# Nanobody design review: a Polynucleobacter transcriptional regulator

Target, a Polynucleobacter transcriptional regulator (possibly one domain of it): MKLEFIGPASLLENGNVAFPALLDAKPMQCVFSFEALQDLDADGVEKDSLRLFQNHQLKLLSIAENKILAGHAVDGAVHVFSHDLVLD

Starting nanobody, numbered sequentially: QVQLQESGGGLEQAGDSLRLSCAASGLTSSNYGMGWFRQAPGKEREFVAYISPLGSLAYYTNSVKGRFTISRDNAKNTVYLQMNSLKPEDTAVYYCARLKGFYLSMGSDSVDYWGQGTQVTVSS

In silico complex, binder last:
Amino acid sequence: MKLEFIGPASLLENGNVAFPALLDAKPMQCVFSFEALQDLDADGVEKDSLRLFQNHQLKLLSIAENKILAGHAVDGAVHVFSHDLVLD
Amino acid sequence: QVQLQESGGGLEQAGDSLRLSCAASGLTSSNYGMGWFRQAPGKEREFVAYISPLGSLAYYTNSVKGRFTISRDNAKNTVYLQMNSLKPEDTAVYYCARLKGFYLSMGSDSVDYWGQGTQVTVSS
């Protein structure tokens, strides 16, 4: 299994952020929900989903990779929701 | 049960290169992010480099960007740190680490298993 994060992040109409990748050379989209991005904003002051993603990009892409490893990709996409942001 | 064993440390001159290895034994670590930390005498252990479970993401502390490269070979359960253009300030004990889950706080409290460490000494 070979995963390559390509980018760049793009803002979707619903406030979600998509980040293109390749999984075994096939297109894969990593989609981060608006709600998950808002949950990362501890102060609640950042409204720009792309900036929220950029500020937490390493963490968010790592969660997407772990979900792909766990077999949670569906129809060429992996979705990261608020419940995926489990903090230790 | 899980043990991490570093190797490849030594005495080098500034400008030289060195490759550290970290072999994992016990349960496989291929589903975990791995990292390198270092501790200079009298200082706290600090983050150096991170690699994601598939090796698709790598992240470095600013002082080593462009000089150090982390990699992994999951078939061998081994993580590497290629250290180029060594400087005296790189002198430290280097620790391999397996990270808890997929969270990336990059502090030492994100580590679930530590290696024993390998000394790297860089003279002027």
């Amino acid at each position: 299994m070979k995963l390559e994060f390509i980018g760049p992040a793009s803002l979707l109409e619903n406030g979600n952020v998509a980040f293109p990748a390749l999984l075994d050379a096939k297109p894969m989209q990593c989609v981060f929900s608006f709600e998950a991005l808002q949950d990362l904003d501890a102060d609640g002051v950042e409204k720009d989903s792309l900036r929220l993603f950029q500020n937490h990009q390493l963490k968010l892409l790592s969660i997407a990779e772990n979900k792909i490893l766990a077999g949670h990709a569906v129809d060429g996409a992996v979705h990261v929701f608020s419940h995926d942001l489990v903090l230790d | 049960q899980v043990q991490l064993q570093e190797s490849g440390g030594g005495l080098e001159q500034a400008g030289d290169s060195l490759r550290l290895s970290c072999a994992a034994s016990g349960l496989t670590s291929s589903n975990y992010g791995m990292g390198w930390f270092r501790q200079a005498p009298g200082k706290e252990r600090e983050f150096v480099a991170y690699i994601s479970p598939l090796g698709s993401l790598a992240y470095y502390t600013n002082s080593v960007k462009g000089r150090f490269t982390i990699s992994r070979d999951n078939a061998k359960n081994t993580v590497y740190l290629q250290m180029n253009s060594l400087k005296p300030e790189d002198t430290a004990v280097y620790y391999c680490a397996r990270l808890k889950g997929f969270y990336l706080s990059m502090g030492s409290d994100s580590v679930d298993y530590w290696g024993q460490g390998t000394q790297v000494t860089v003279s002027s």

All structures and binding effects described here are computed, not measured.

## CDR2 and CDR3 at the target's helical face

Once the Pro53Lys and Phe102Trp variant is adopted, the binder is predicted to hold the target more loosely. In the starting design, CDR2's Pro53 rests on target Leu69, and CDR3's Phe102 on target Ile63 and Asn66. The variant has no reliable pose. A flexible, charged lysine may suit the leucine poorly, or tryptophan may be too large. The starting design remains the baseline.

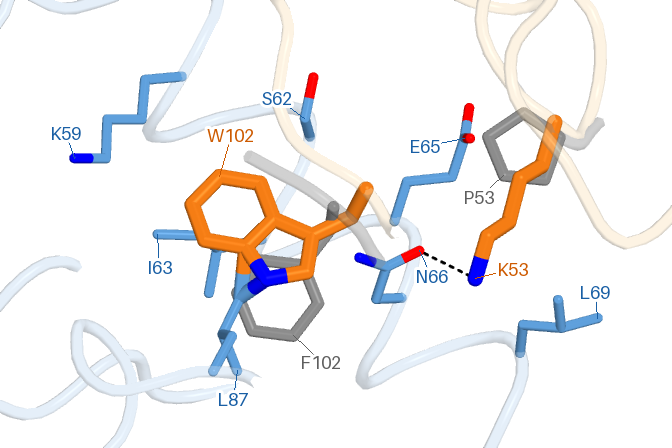
Phe102Trp and Pro53Lys near target Ile63, Asn66 and Leu69, with old side chains gray, new ones orange and target residues blue. The close-ups each come from a single predicted structure, whose polar contacts are dashed; only those that persist from model to model count as bonds in the text.

The binder bearing Tyr103Trp and Leu104Phe is predicted to stick better than the baseline. In CDR3, Tyr103 lies against target Val86 and Leu87, whereas tryptophan only grazes target Lys59. Leu104 meets target Leu58 and Ser62, whereas phenylalanine finds no lasting partner, although binder Phe102 picks up Ser62. These sparser contacts do not explain the gain. Both mutations are carried forward.

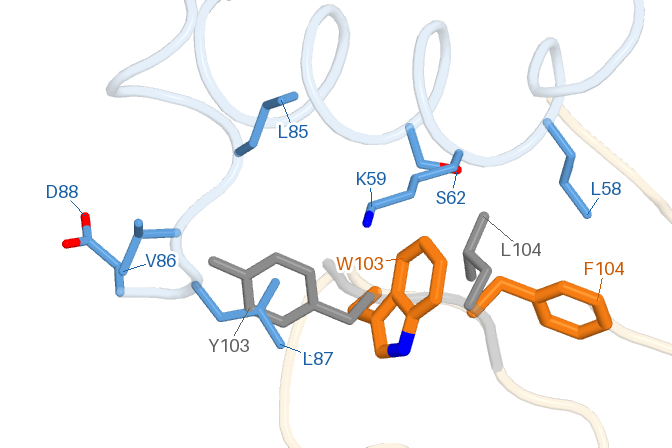
Tyr103Trp and Leu104Phe with target Leu58, Lys59, Ser62, Val86 and Leu87.

If Ser56Ala and Ser108Val are introduced, the computed verdict is improvement. CDR2's Ser56 lies on the target's strand residues Leu3 and Phe5 and hydrogen-bonds to its Glu65. Alanine gives up the bond but keeps the packing, and a methyl group plausibly suits that oily patch. CDR3 position 108 makes no stable contact either way. Binder Trp103 also gains target Leu85, while Phe102 loses Ser62. Both mutations join the baseline, their shares of the gain unresolved.

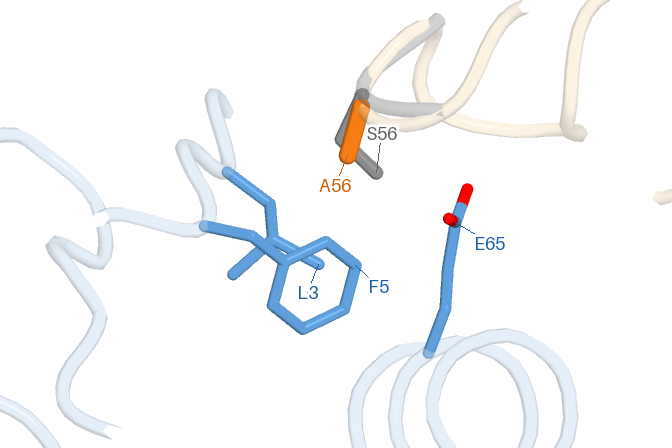
Ser56Ala beside target Leu3, Phe5 and Glu65.

Applied to the baseline, Leu54Tyr with Phe102Tyr strongly disfavors predicted binding. CDR2's Leu54 nestles among target Met1, Leu3, Glu65 and Leu69, and its backbone hydrogen-bonds to Glu65. Binder Phe102 touches target Asn66 and bonds to it through the backbone. The variant cannot be placed with confidence, perhaps because tyrosine's rigid ring does not fit where leucine does. The pair is dropped.

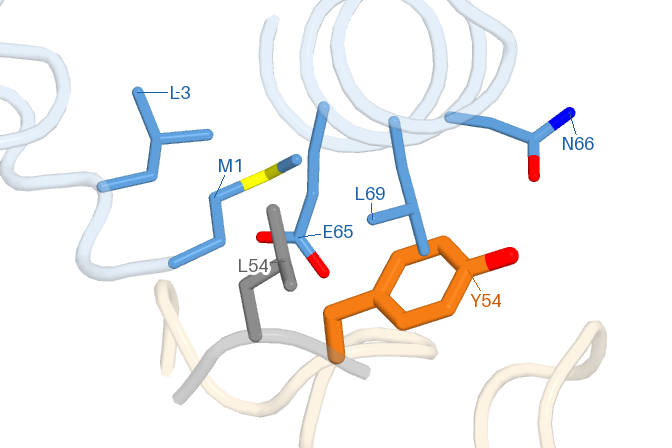
Leu54Tyr among target Met1, Leu3, Glu65 and Leu69.

## Around target Asn66 and Leu69

With Asn31Glu, Ala58Thr and Phe102Gln adopted, the modelled binder grips more tightly. Gln102 keeps the backbone bond to target Asn66 and shifts its packing from that residue to target Leu87. A polar, flexible side chain may suit this partly polar surface better than a ring. In CDR1, Glu31 only brushes target Leu69, which Asn31 contacts more fully, and binder position 58 in CDR2 stays off the target. All three enter the baseline, and none can be credited alone.

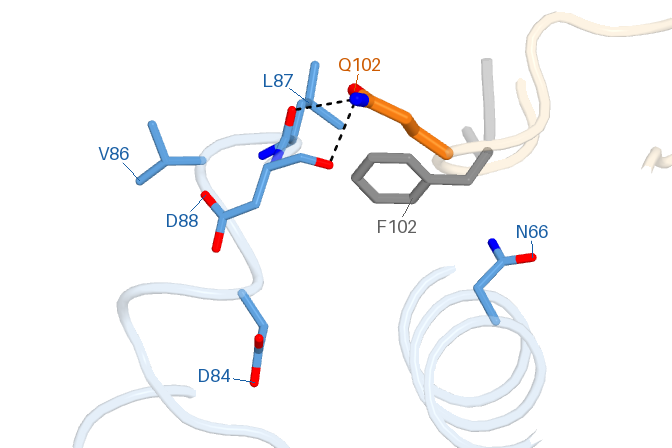
Phe102Gln near target Asn66, Val86 and Leu87.

The binder carrying Gly33Ala and Gln102Phe is expected to stick less well than the baseline. CDR1 position 33 has no lasting target contact in either form. Phe102 retains the backbone bond to target Asn66 but trades target Leu87 for packing against Asn66. The result fits a preference for glutamine, though the alanine could also contribute. Neither is kept.

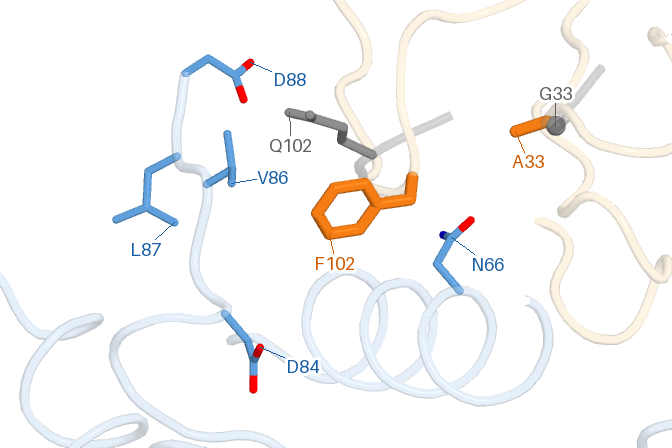
Gln102Phe and Gly33Ala, with target Asn66 and Leu87.

If Ser105Asp and Met106Glu are introduced, predicted binding is essentially unchanged. Neither CDR3 position holds a target contact before or after, so the added negative charges probably face solvent. The baseline stays as it is.

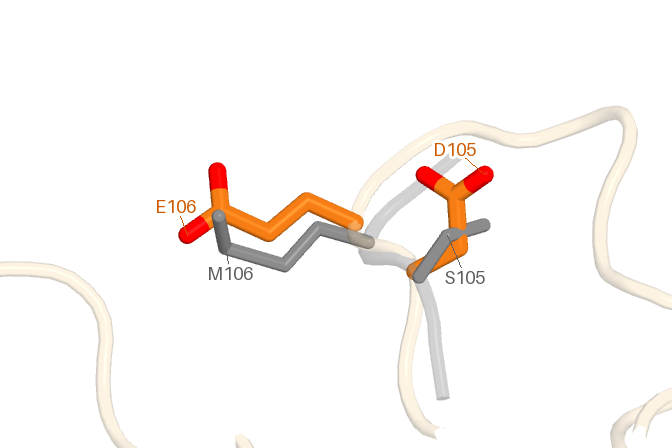
Ser105Asp and Met106Glu, with no target residue near enough to be drawn.

## The hydrophobic patch and the neighboring loops

Together, Leu57Asn, Gln102Phe and Trp103Phe sharply disfavor binding in the prediction. In the baseline, CDR2's Leu57 sits against target Phe5, Leu58, Leu61 and Ser62, while Gln102 engages target Asn66 and Leu87, and Trp103 meets target Lys59. No dependable pose emerges for the variant. Putting a polar amide into a largely hydrophobic patch is a likely cost, but the CDR3 mutations cannot be cleared. All are discarded.

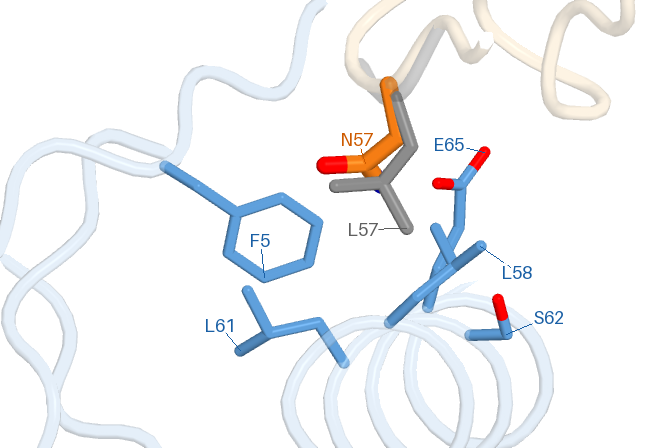
Leu57Asn, laid onto the earlier design's pose, with target Phe5, Leu58, Leu61 and Ser62.

Once Leu99Phe and Gln102Phe are in place, the computed grip loosens. CDR3 position 99 stays clear of the target with either side chain. Phe102 preserves the backbone bond to target Asn66 and the contact with target Leu87, and adds packing on Asn66, so lost contacts do not account for the decline. Phenylalanine at 102 again accompanies a setback, though never as the sole mutation. The baseline stands.

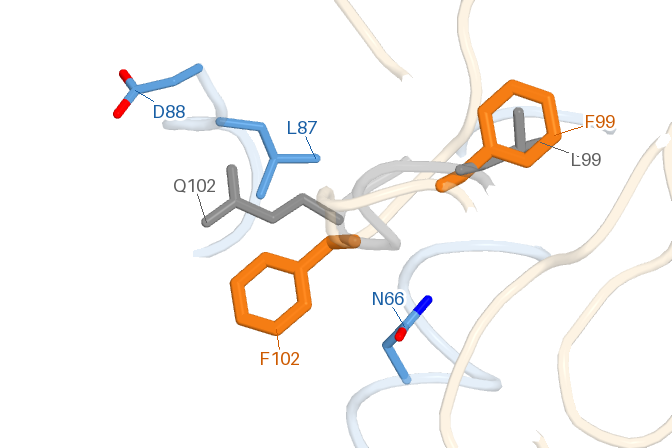
Gln102Phe and Leu99Phe, with target Asn66, Leu87 and Asp88.

The binder with Ala56His, Leu57Thr and Phe104Leu is predicted to stick far worse than the baseline. Ala56 and Leu57 cover the target's patch around Leu3, Phe5 and Leu61, and Phe104 now leans on target Leu58. The variant's placement is uncertain. Histidine may crowd the strand, while threonine, like asparagine, offers less nonpolar surface than leucine. The set is not retained.

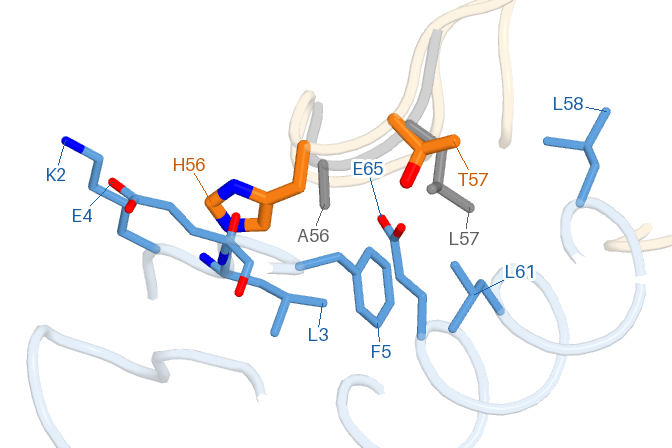
Leu57Thr and Ala56His, overlaid on the earlier design's pose, with target Leu3, Phe5, Leu58 and Leu61.

## The rim and target Glu65

If Ser30Arg and Gly55Arg are introduced, the computed verdict is impairment. CDR1's Ser30 skims target Leu69, and arginine loses even that, although binder Glu31 settles onto Leu69. CDR2 position 55 only grazes target Glu65 in both forms, so the new positive charge shows no salt bridge. Losing glycine's backbone freedom could strain the loop, but the contacts give no clear cause. Both are set aside.

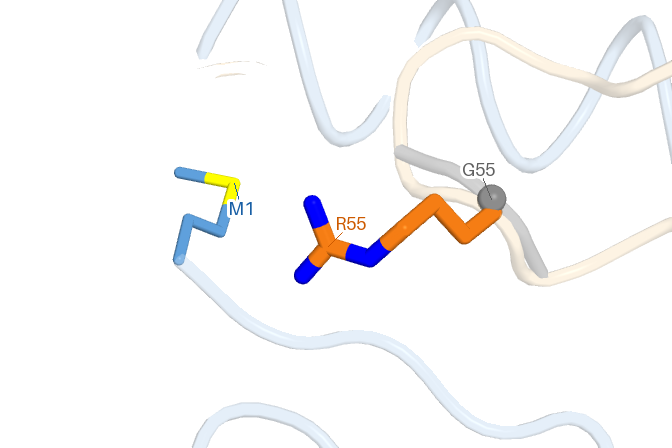
Gly55Arg near target Met1.

Applied to the baseline, Ser52Gln with Tyr59Ile heavily disfavors modelled binding. In CDR2, Ser52 hydrogen-bonds to target Glu65 and Tyr59 lies against target Leu58. The variant yields no trustworthy pose. Glutamine may be too long to reproduce serine's bond, and isoleucine lacks the ring's broad face. Either could be responsible, and neither is kept.

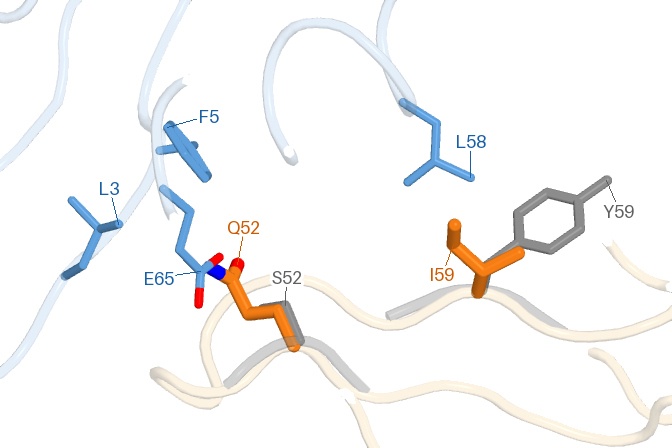
Tyr59Ile and Ser52Gln, superimposed on the earlier design's pose, with target Leu58 and Glu65.

Adopting Glu31Asn and Gly33Ala tightens predicted binding. Binder position 31, back to its starting residue, still only brushes target Leu69, and Ala33 remains out of contact. The contacts leave the gain unexplained, although alanine might stiffen CDR1. Since Gly33Ala also appears in the earlier losing step with Gln102Phe, suspicion there shifts further toward the phenylalanine. Both mutations pass into the baseline.

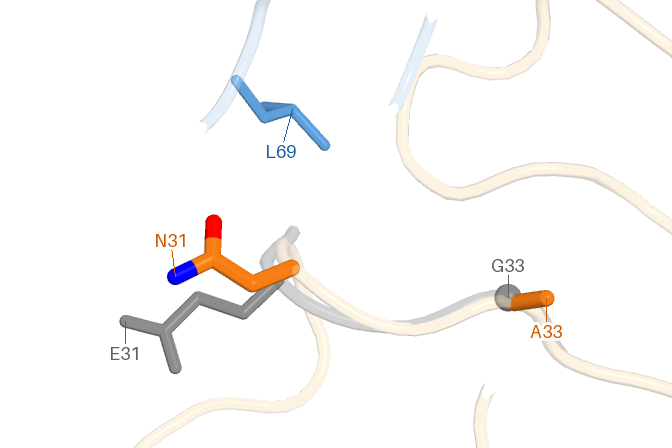
Glu31Asn and Gly33Ala, with target Leu69.

## Along the helix from target Leu58

The binder bearing Tyr59Phe and Phe104Trp is expected to hold on less well than the baseline. Binder position 59 keeps its contact with target Leu58 without the hydroxyl. Phe104 at this stage touches target Leu58 and Lys59, whereas tryptophan retains only Leu58. The larger ring may sit less comfortably along the helix, though the missing hydroxyl could matter too. The baseline is unchanged.

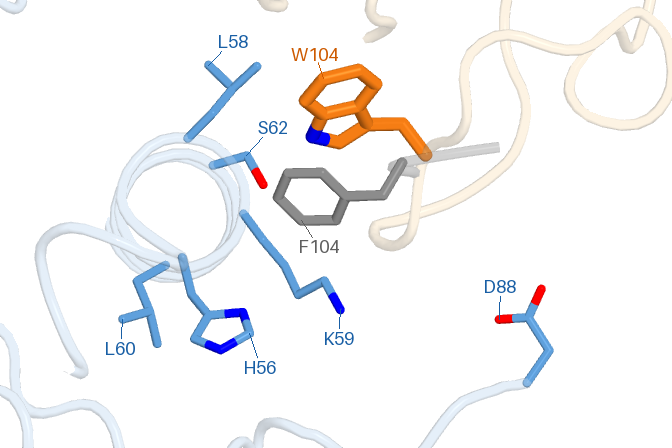
Phe104Trp beside target Leu58, Lys59 and Ser62.

If Trp103Gln and Ser105Arg are introduced, the prediction is improvement. Trp103 lies on target Leu58 and Lys59, while glutamine reaches Lys59 and Ile63, and the backbone of binder Phe104 gains a hydrogen bond to target Ser62. Ser105 grazes target Asp88, but arginine has no stable partner, so no salt bridge explains the gain. The slimmer residue at 103 may let CDR3 settle against the helix. Both are carried forward.

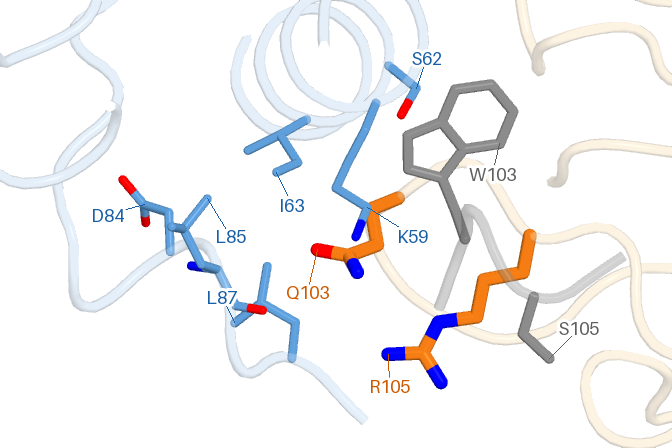
Trp103Gln and Ser105Arg, with the old binder laid onto the new pose, near target Lys59, Ser62 and Ile63.

Applied to the baseline, Tyr59Phe with Gly101Tyr greatly disfavors predicted binding. Binder Phe59 again holds target Leu58. CDR3's Gly101 lightly touches target Asn66, and tyrosine loses that contact. Binder Gln102 also loses its backbone bond to Asn66, and Gln103 leaves target Lys59 and Ile63, although Phe104 gains Lys59. This suggests that replacing glycine reshapes the loop, but Tyr59Phe appears only in losing steps and may share the blame. The pair is dropped.

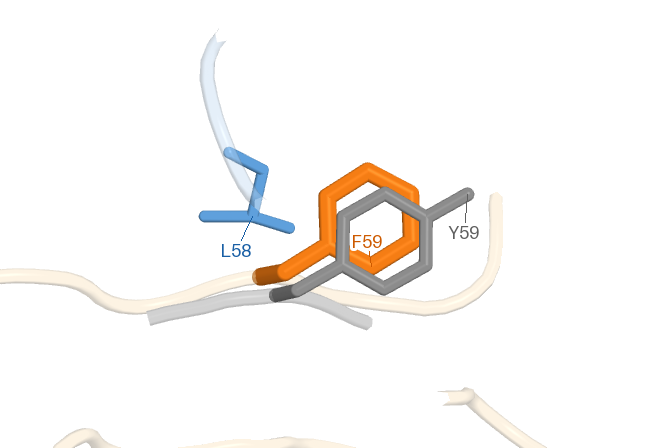
Tyr59Phe against target Leu58.

Once Leu54Gly and Lys100Pro are adopted, the modelled binder holds the target far more loosely. Glycine removes the side chain that sits among target Met1, Leu3, Glu65 and Leu69. Lys100 has no stable target contact, but proline could distort the CDR3 backbone. With no credible pose for the variant, these causes cannot be separated. Neither mutation is kept.

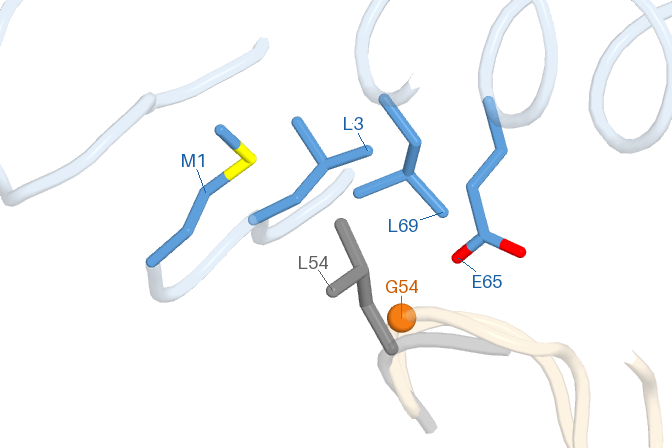
Leu54Gly among target Met1, Leu3, Glu65 and Leu69.

## What the target wants from a binder

The best design carries Gly33Ala, Ser56Ala, Ala58Thr, Phe102Gln, Tyr103Gln, Leu104Phe, Ser105Arg and Ser108Val. Its predicted binding is far better than the start's, and its interface is modelled with confidence.

Final sequence: QVQLQESGGGLEQAGDSLRLSCAASGLTSSNYAMGWFRQAPGKEREFVAYISPLGALTYYTNSVKGRFTISRDNAKNTVYLQMNSLKPEDTAVYYCARLKGQQFRMGVDSVDYWGQGTQVTVSS

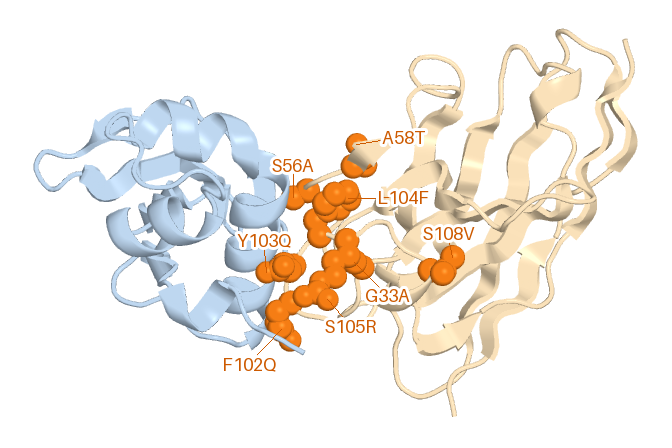
The whole final complex, with the target pale blue, the binder pale orange and side chains that differ from the start as orange spheres.

The predictions favor a largely hydrophobic CDR2. Binder Pro53 and Leu54 cover the area around target Glu65 and Leu69, with Leu54 reaching Met1 and Leu3. A small Ala56 lies on target Leu3 and Phe5, Leu57 fills the patch between Phe5 and Leu61, and the ring of binder Tyr59 rests on target Leu58. Target Glu65 takes hydrogen bonds from the binder's short Ser52 and its Leu54 backbone.

In CDR3, they favor glutamines at 102 and 103, facing target Asn66, Lys59 and Ile63, and phenylalanine at 104 against target Leu58. Backbone bonds from 102 to target Asn66 and from 104 to target Ser62 secure the loop. Binder positions 105 and 106 appear to tolerate charge.

The mutations to avoid, on these predictions, are those that shrink Leu54 or Leu57 or make them more polar, add bulk at 52, 53 or 56, replace Gly55 or Gly101, or return an aromatic ring to 102. Every step combines mutations, so each of these preferences is an inference from grouped changes.